# A minibinder against a Paramecium Gag protein

A leucine stands out from a helix of the target, a Gag protein from Paramecium, and side chains from two helices of a 71-residue minibinder gather around it. All structures and outcomes here are computed rather than measured, with each effect drawn from comparing predicted interfaces.

Target sequence, possibly a single domain: MNIDQGIKQFKGDERQYKTSLLTFDSLTLCPSINNIVEYYQNKDLKSIQLELKQIYQSAQIVNLTAFGTTVSQFIQFFERVNKQEPNYDYQLHNQLRNYFLKVKETRELISQYAGVQLDCTQIDFILQQMLQGQNLNNTVSQPKSFRSNENPTNMQDEKDQYLQAKDNVISQPRKPNEDCCFIS

Starting binder: NKKEEIKELAELIIVIAEMLPGLSKEQIKEKVERASKMLGSEYGISEAKLLKIMYEALEGKSLEEIEKLVQ

A model of the two together, with the target as the first chain:
Amino acid sequence: MNIDQGIKQFKGDERQYKTSLLTFDSLTLCPSINNIVEYYQNKDLKSIQLELKQIYQSAQIVNLTAFGTTVSQFIQFFERVNKQEPNYDYQLHNQLRNYFLKVKETRELISQYAGVQLDCTQIDFILQQMLQGQNLNNTVSQPKSFRSNENPTNMQDEKDQYLQAKDNVISQPRKPNEDCCFIS
Amino acid sequence: NKKEEIKELAELIIVIAEMLPGLSKEQIKEKVERASKMLGSEYGISEAKLLKIMYEALEGKSLEEIEKLVQ
């Protein structure tokens, strides 16, 4: 985050820049967490793409260039990667994890600069679920059916762990709402 | 103080209005209502008044016009 460039973009008004960053978090960044998880759970990839495009536009308005780059990379994944590739779901999972990591990092930077504590409980929970699934890639292969055993490889094991991580993210126990990301 | 708060609020309304183009009517309505509630609480101004001002900003009212509406 380039604070000096952000202040210049807001005509030297540092208080307005801080308020704009907090507003971006409250209106766009925080609600996008809940929305993207819900869209992912429903396999609604088109809605994820639309959400990311709005997030990118808003990130540029508040001069969050590094975060915007991560958002742009995720948008480009949908444009470049064929849904029929054998590892598509694994690549989507990695893109989503990288996005949420950058969301957390960005919210921490906003919190530090604006001097306001932002609640990261939900994003931490989502990231823990995704990391646990990825850490399972090194365990014994767990076929869904008896036929799955015919090709036990690292690629097969990694796919099985990814499916478990996807289920963990999908099984998020409490439906998040817009209030979970607001300052109290 | 009061004059500074009015200017700050008007400028923020313009920033919010710049974030909303390209969204569906339903998405715009949700975000405008959330912003009006948040800013009404923070600045002590009627949520209903801010809702109307947000839509004026979306229609392209200038900063100066929004400042007058906030007053």

That leucine is the target's L27, met by the binder's I16, K31, R34 and A35. Along the binder's first helix, L12 lies against target T19 and T23, and M19 against target F24 and I61. Every change is made in the binder, and each design is compared with the reference, the best design so far.

## 1. E18Q and L23I

Introduced into the starting binder, E18Q and L23I produce a predicted loss in binding. In the reference, binder E18 only grazes target I61, while L23, in the loop after the first helix, rests on target Q54. The variant has no reliable pose, so the two changes cannot be told apart.

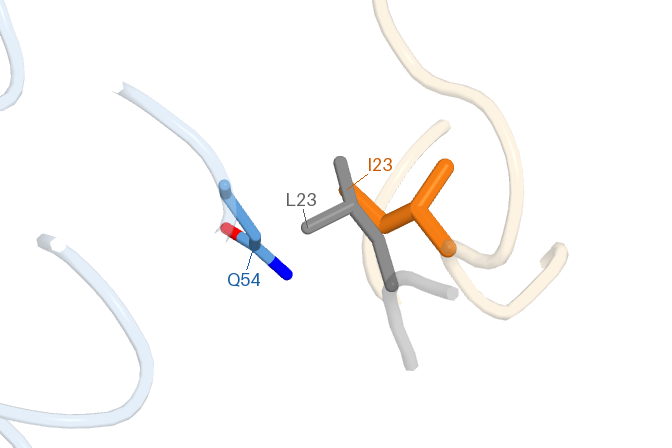
L23I beside target Q54, with the old side chain gray, the new one orange and target residues blue. Dashes in these pictures mark polar contacts in a single prediction; a bond that most other predictions lack is treated as absent in the text.

## 2. L23I

For L23I alone, the computed call is worse. Again the model cannot place the binder with confidence. Isoleucine is as hydrophobic as leucine but branches next to the backbone, which may suit neither the loop nor its fit against target Q54.

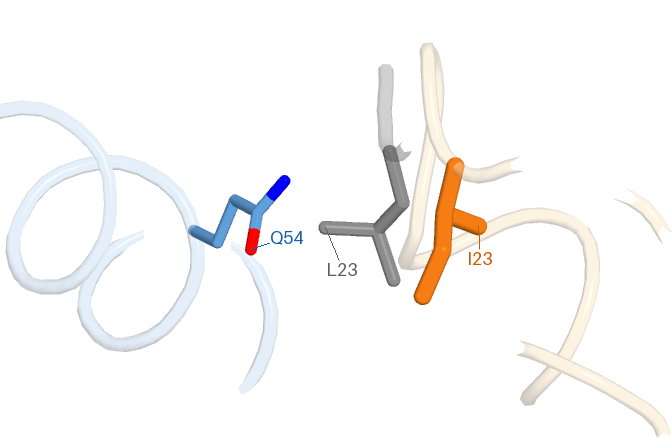
L23I and target Q54.

## 3. L12T and E18K

Bearing L12T and E18K, the binder is predicted to bind more strongly. The smaller threonine keeps leucine's contact with target T19 but gives up target T23. Lysine 18 lies against target I61, which glutamate hardly reached, plausibly using its long hydrocarbon stem. Either change could be responsible, and both enter the reference.

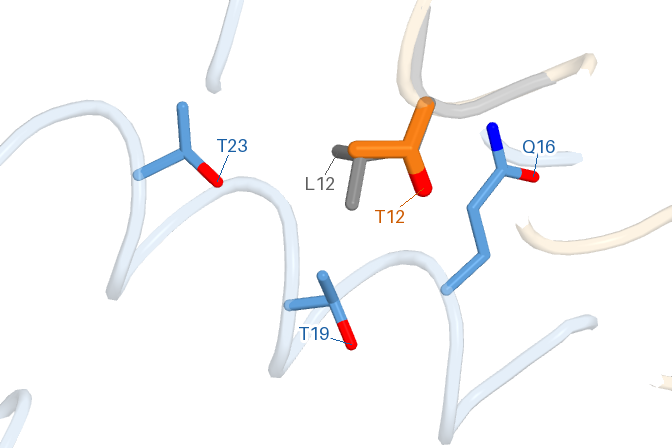
L12T with target Q16, T19 and T23, the old binder laid onto the new pose.

## 4. I16L

I16L likely makes a far looser binder. Binder I16 sits in the first helix against target T23 and L27, and with leucine no dependable pose emerges. The side chains are isomers, so shape rather than hydrophobicity seems to matter.

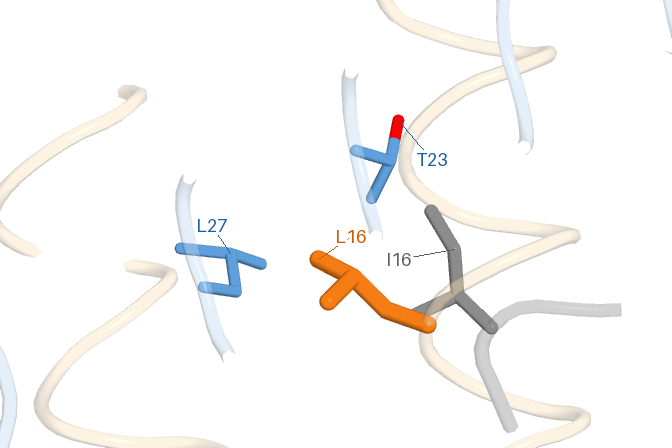
I16L with target T23 and L27.

## 5. K29I and R34Q

With K29I and R34Q, affinity is estimated to be far lower than the reference's. Both lie in the binder's second helix, where K29 has no lasting target contact and R34 leans on target L27. Glutamine's shorter reach is a possible cause, but the pose is uncertain and K29I may contribute.

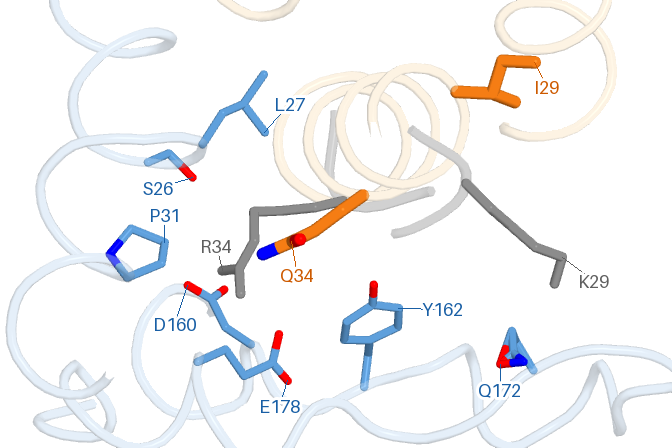
R34Q and K29I, laid onto the earlier pose, with target residues including S26, L27 and P31.

## 6. K18E and R34N

In the computation, K18E with R34N weakens binding greatly, leaving no trustworthy pose. One change undoes the lysine that lay on target I61, and the other shortens the side chain over target L27. Both remove positive charge, and their shares of the loss are unknown.

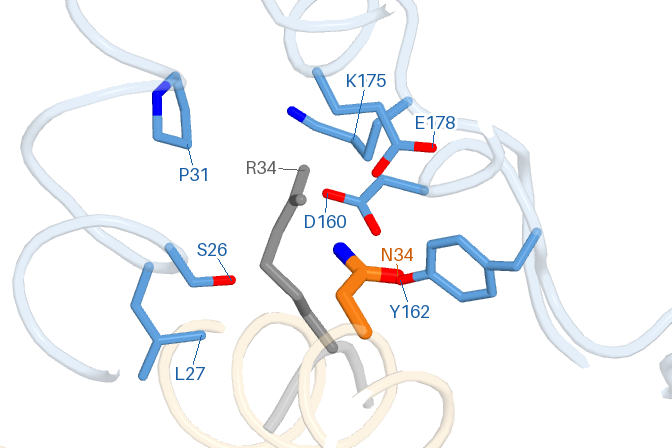
R34N, laid onto the earlier pose, with target residues including S26, L27 and P31.

## 7. Y43F

Introduced into the reference, Y43F produces no net change in predicted binding. The tyrosine, in the binder's second helix, only brushes target R15 and T19, and phenylalanine makes no consistent contact. The pose shifts, and binder K31 settles against target L27. The hydroxyl appears dispensable, but the reference keeps it.

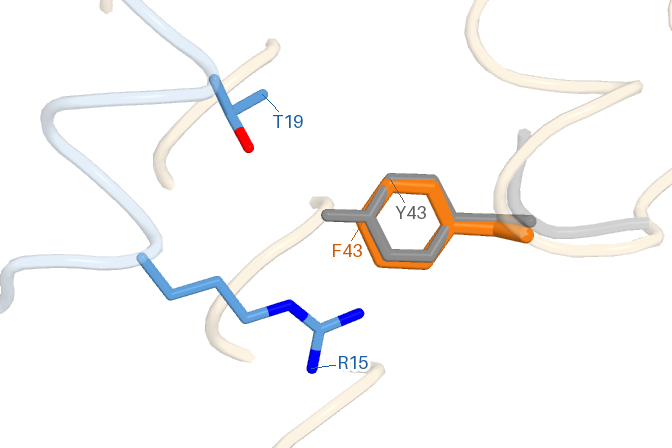
Y43F with target R15 and T19.

## 8. M38L

The predicted call on M38L is no difference. Methionine, in the binder's second helix, lies on target T23 and S26, whereas leucine meets F182 in a target loop. One contact surface seems to be traded for another, and the change is not kept.

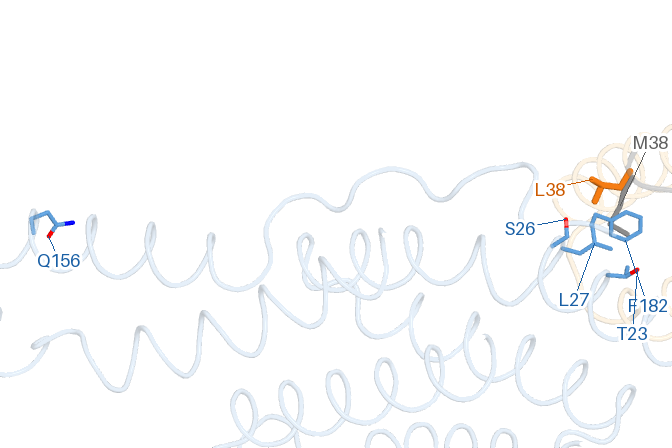
M38L with target residues including T23, S26 and F182.

## 9. T12N

Bearing T12N, the binder is expected to bind far less strongly, and its placement becomes unreliable. Threonine offers a methyl group near target T19, while asparagine offers a polar amide. Since leucine also packed here, the position may need some nonpolar surface.

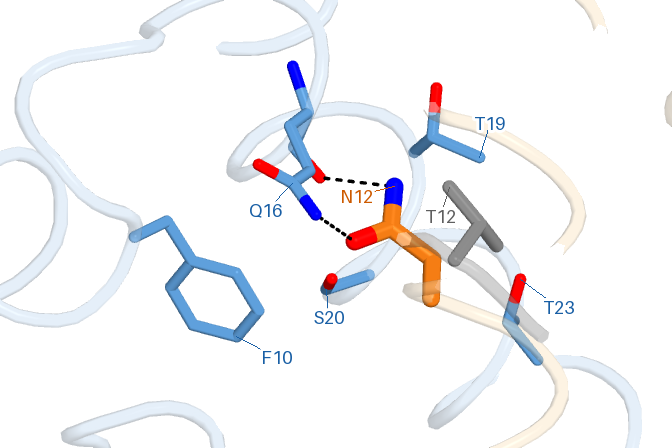
T12N with target F10, Q16, T19, S20 and T23.

## 10. E30Q and K31L

E30Q with K31L likely makes a looser binder, with no well-defined pose. Binder E30 has no regular partner on the target, but K31 donates a hydrogen bond to the backbone of target L27. A leucine side chain cannot do this, which is a plausible explanation, though K31L is not tested alone.

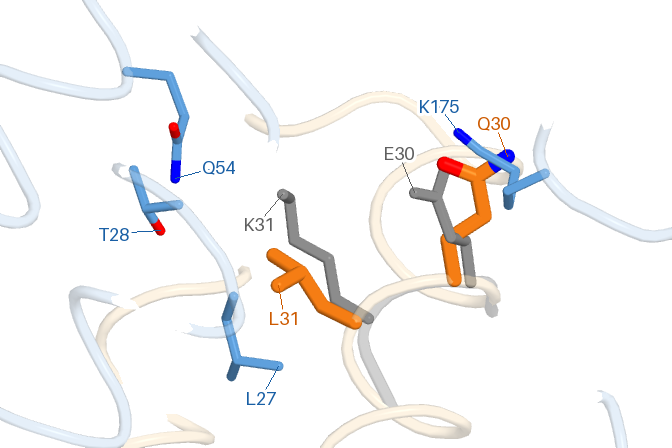
K31L and E30Q, laid onto the earlier pose, with target residues including L27, T28 and Q54.

## 11. V15T and R34Y

The affinity of the V15T and R34Y design is estimated to be far below the reference's. Binder V15 lightly touches target Q16, S20 and I61, and threonine makes it more polar. Tyrosine puts a rigid ring where flexible arginine lay on target L27. Without a credible pose, either remains suspect.

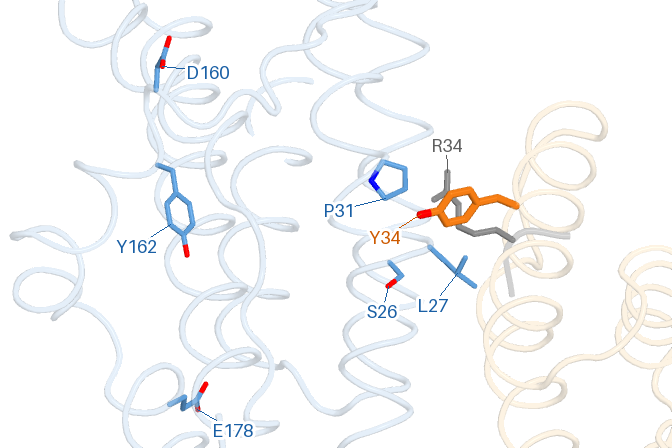
R34Y with target residues including S26, L27 and P31.

## 12. E11K

In the modelling, E11K strengthens binding. The glutamate, in the binder's first helix, sat near target D13, pairing like charges. Lysine forms a salt bridge with D13 and still rests on target Q16. Turning repulsion into attraction probably explains the gain, and K11 joins the reference.

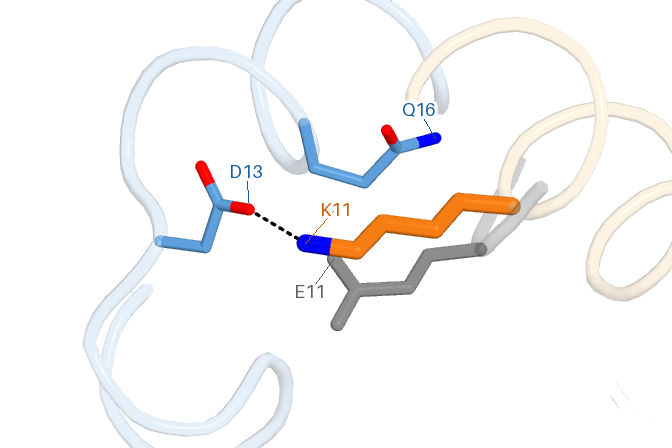
E11K with target D13 and Q16.

## 13. S41K

Introduced into this reference, S41K produces a large predicted loss in binding. Binder S41, in the second helix, has no stable contact with the target, yet the variant cannot be docked convincingly. The contacts do not explain this result.

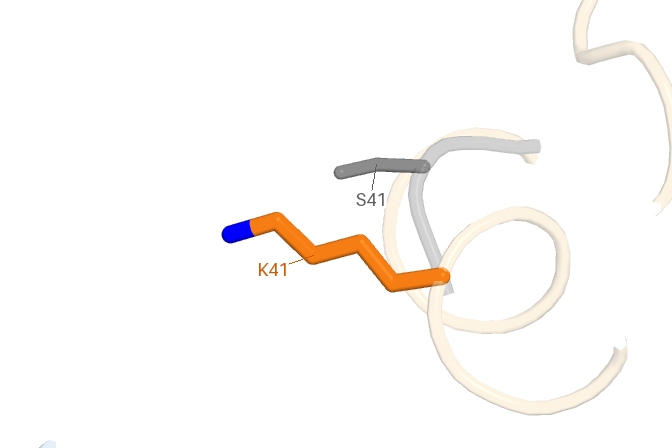
S41K, with no target residue close enough to be drawn.

## 14. K18F and K31R

For K18F with K31R, the computed call is far worse, and the pose is unresolved. Binder K18, now only skimming target Q57 and I61, becomes a bulky uncharged ring. Arginine keeps the charge of K31 but may fit its hydrogen bond to the target's L27 backbone less well. Neither change is isolated.

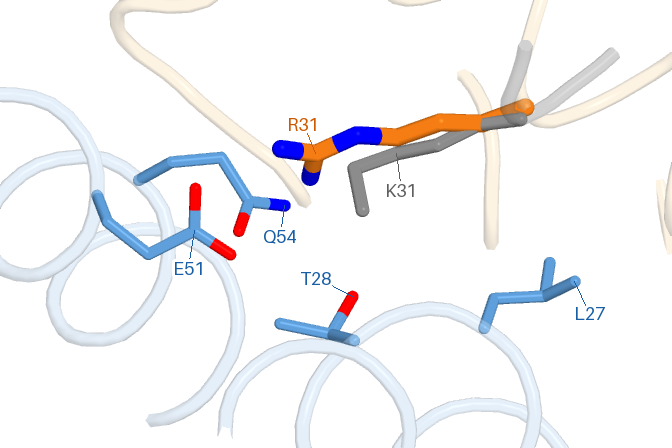
K31R, laid onto the earlier pose, with target L27, T28, E51 and Q54.

## 15. I16V

Bearing I16V, the binder is predicted to bind much less strongly, with no settled pose. Valine keeps isoleucine's branching but is a carbon shorter. Taken with I16L, this suggests that fitting target T23 and L27 takes both the length and the shape of isoleucine.

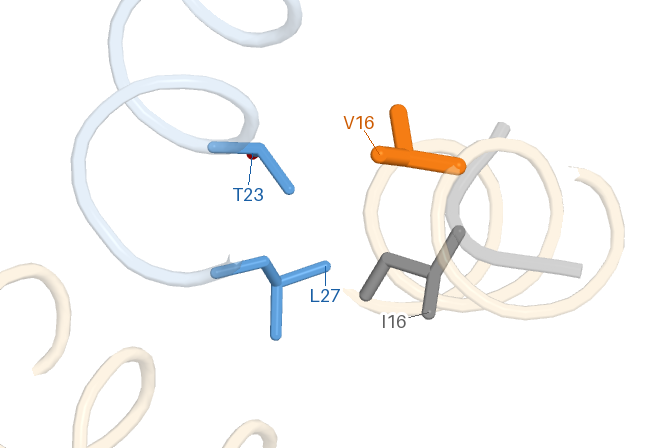
I16V with target T23 and L27.

## 16. P21K and M38L

P21K with M38L likely makes a far tighter binder. Binder P21, in the loop, made a backbone hydrogen bond to target Q57, while lysine has no persistent contact. M38 was by now just grazing target S26, and leucine packs against target T23. Elsewhere, binder K31 gains packing on target L27 as R34 loses it, and binder E42 forms a salt bridge with target R15.

M38L alone was neutral in an earlier reference, so replacing the rigid proline may let the interface resettle. P21K is never tested alone, however, and the gain belongs to the pair. Both are carried forward.

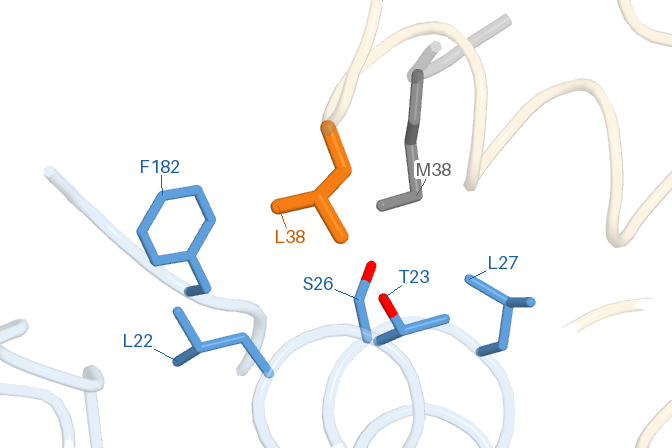
M38L with target L22, T23, S26, L27 and F182.

## 17. I16V

In this new background, the I16V design's affinity is estimated to be lower than the reference's. Valine still reaches target L27 but loses target T23, consistent with a side chain that is too short. Binder K11 loses its salt bridge to target D13, T12 its hydrogen bond to target Q16, and K31 its packing on target L27. Binder E5 now pairs with target R15, and R34 returns to target L27, evidently without making up the difference.

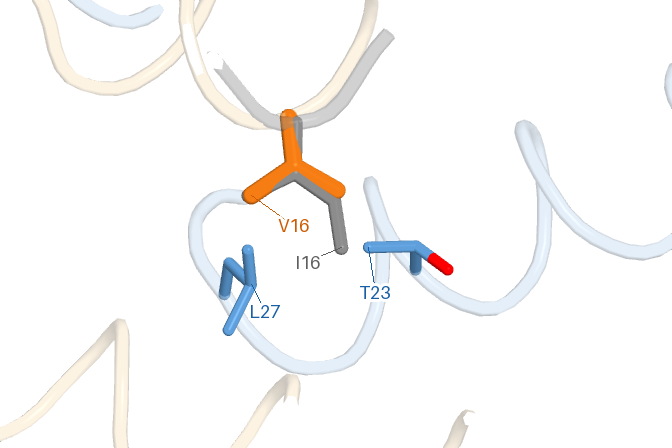
I16V with target T23 and L27.

## What the target wants

The best design overall is design 16, carrying E11K, L12T, E18K, P21K and M38L. It has a confidently modelled interface and is predicted to bind far better than the start.

Final binder: NKKEEIKELAKTIIVIAKMLKGLSKEQIKEKVERASKLLGSEYGISEAKLLKIMYEALEGKSLEEIEKLVQ

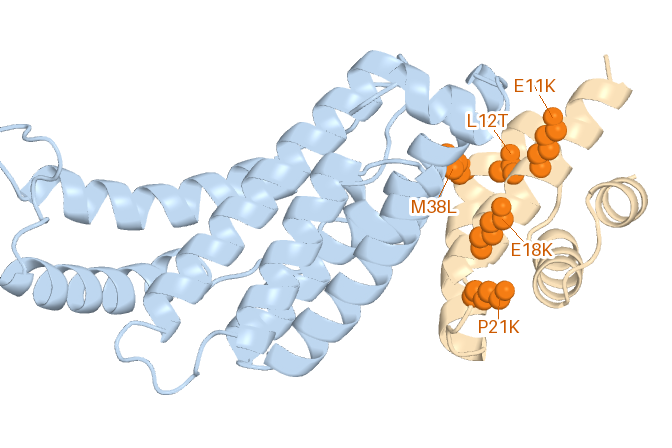
The final complex, with the target pale blue, the binder pale orange and side chains that differ from the start as orange spheres.

The predictions favor a closely fitted nonpolar center. Binder I16 spans target T23 and L27, with A35 against L27 and L38 against T23. Further along, binder M19 covers target F24 and I61, and L23 rests on target Q54.

Around this center they favor side chains that both pack and make polar bonds. Binder T12 lies on target T19 and hydrogen-bonds to Q16. Binder K31 lies on target L27 and bonds to its backbone, while R34 bonds to the backbone of target S26 and rests on P31. Charges are best matched locally, with binder K11 facing target D13 and binder E42 facing target R15. Lysines at binder positions 18 and 21 belong to favored pairs of changes, though their separate worth is unknown.

The predictions argue against leucine or valine at binder position 16, isoleucine at 23, asparagine at 12, an acid at 11 and lysine at 41. Every design replacing K31 or R34 also fares worse, although always alongside a second change, so the cautious choice is to keep both.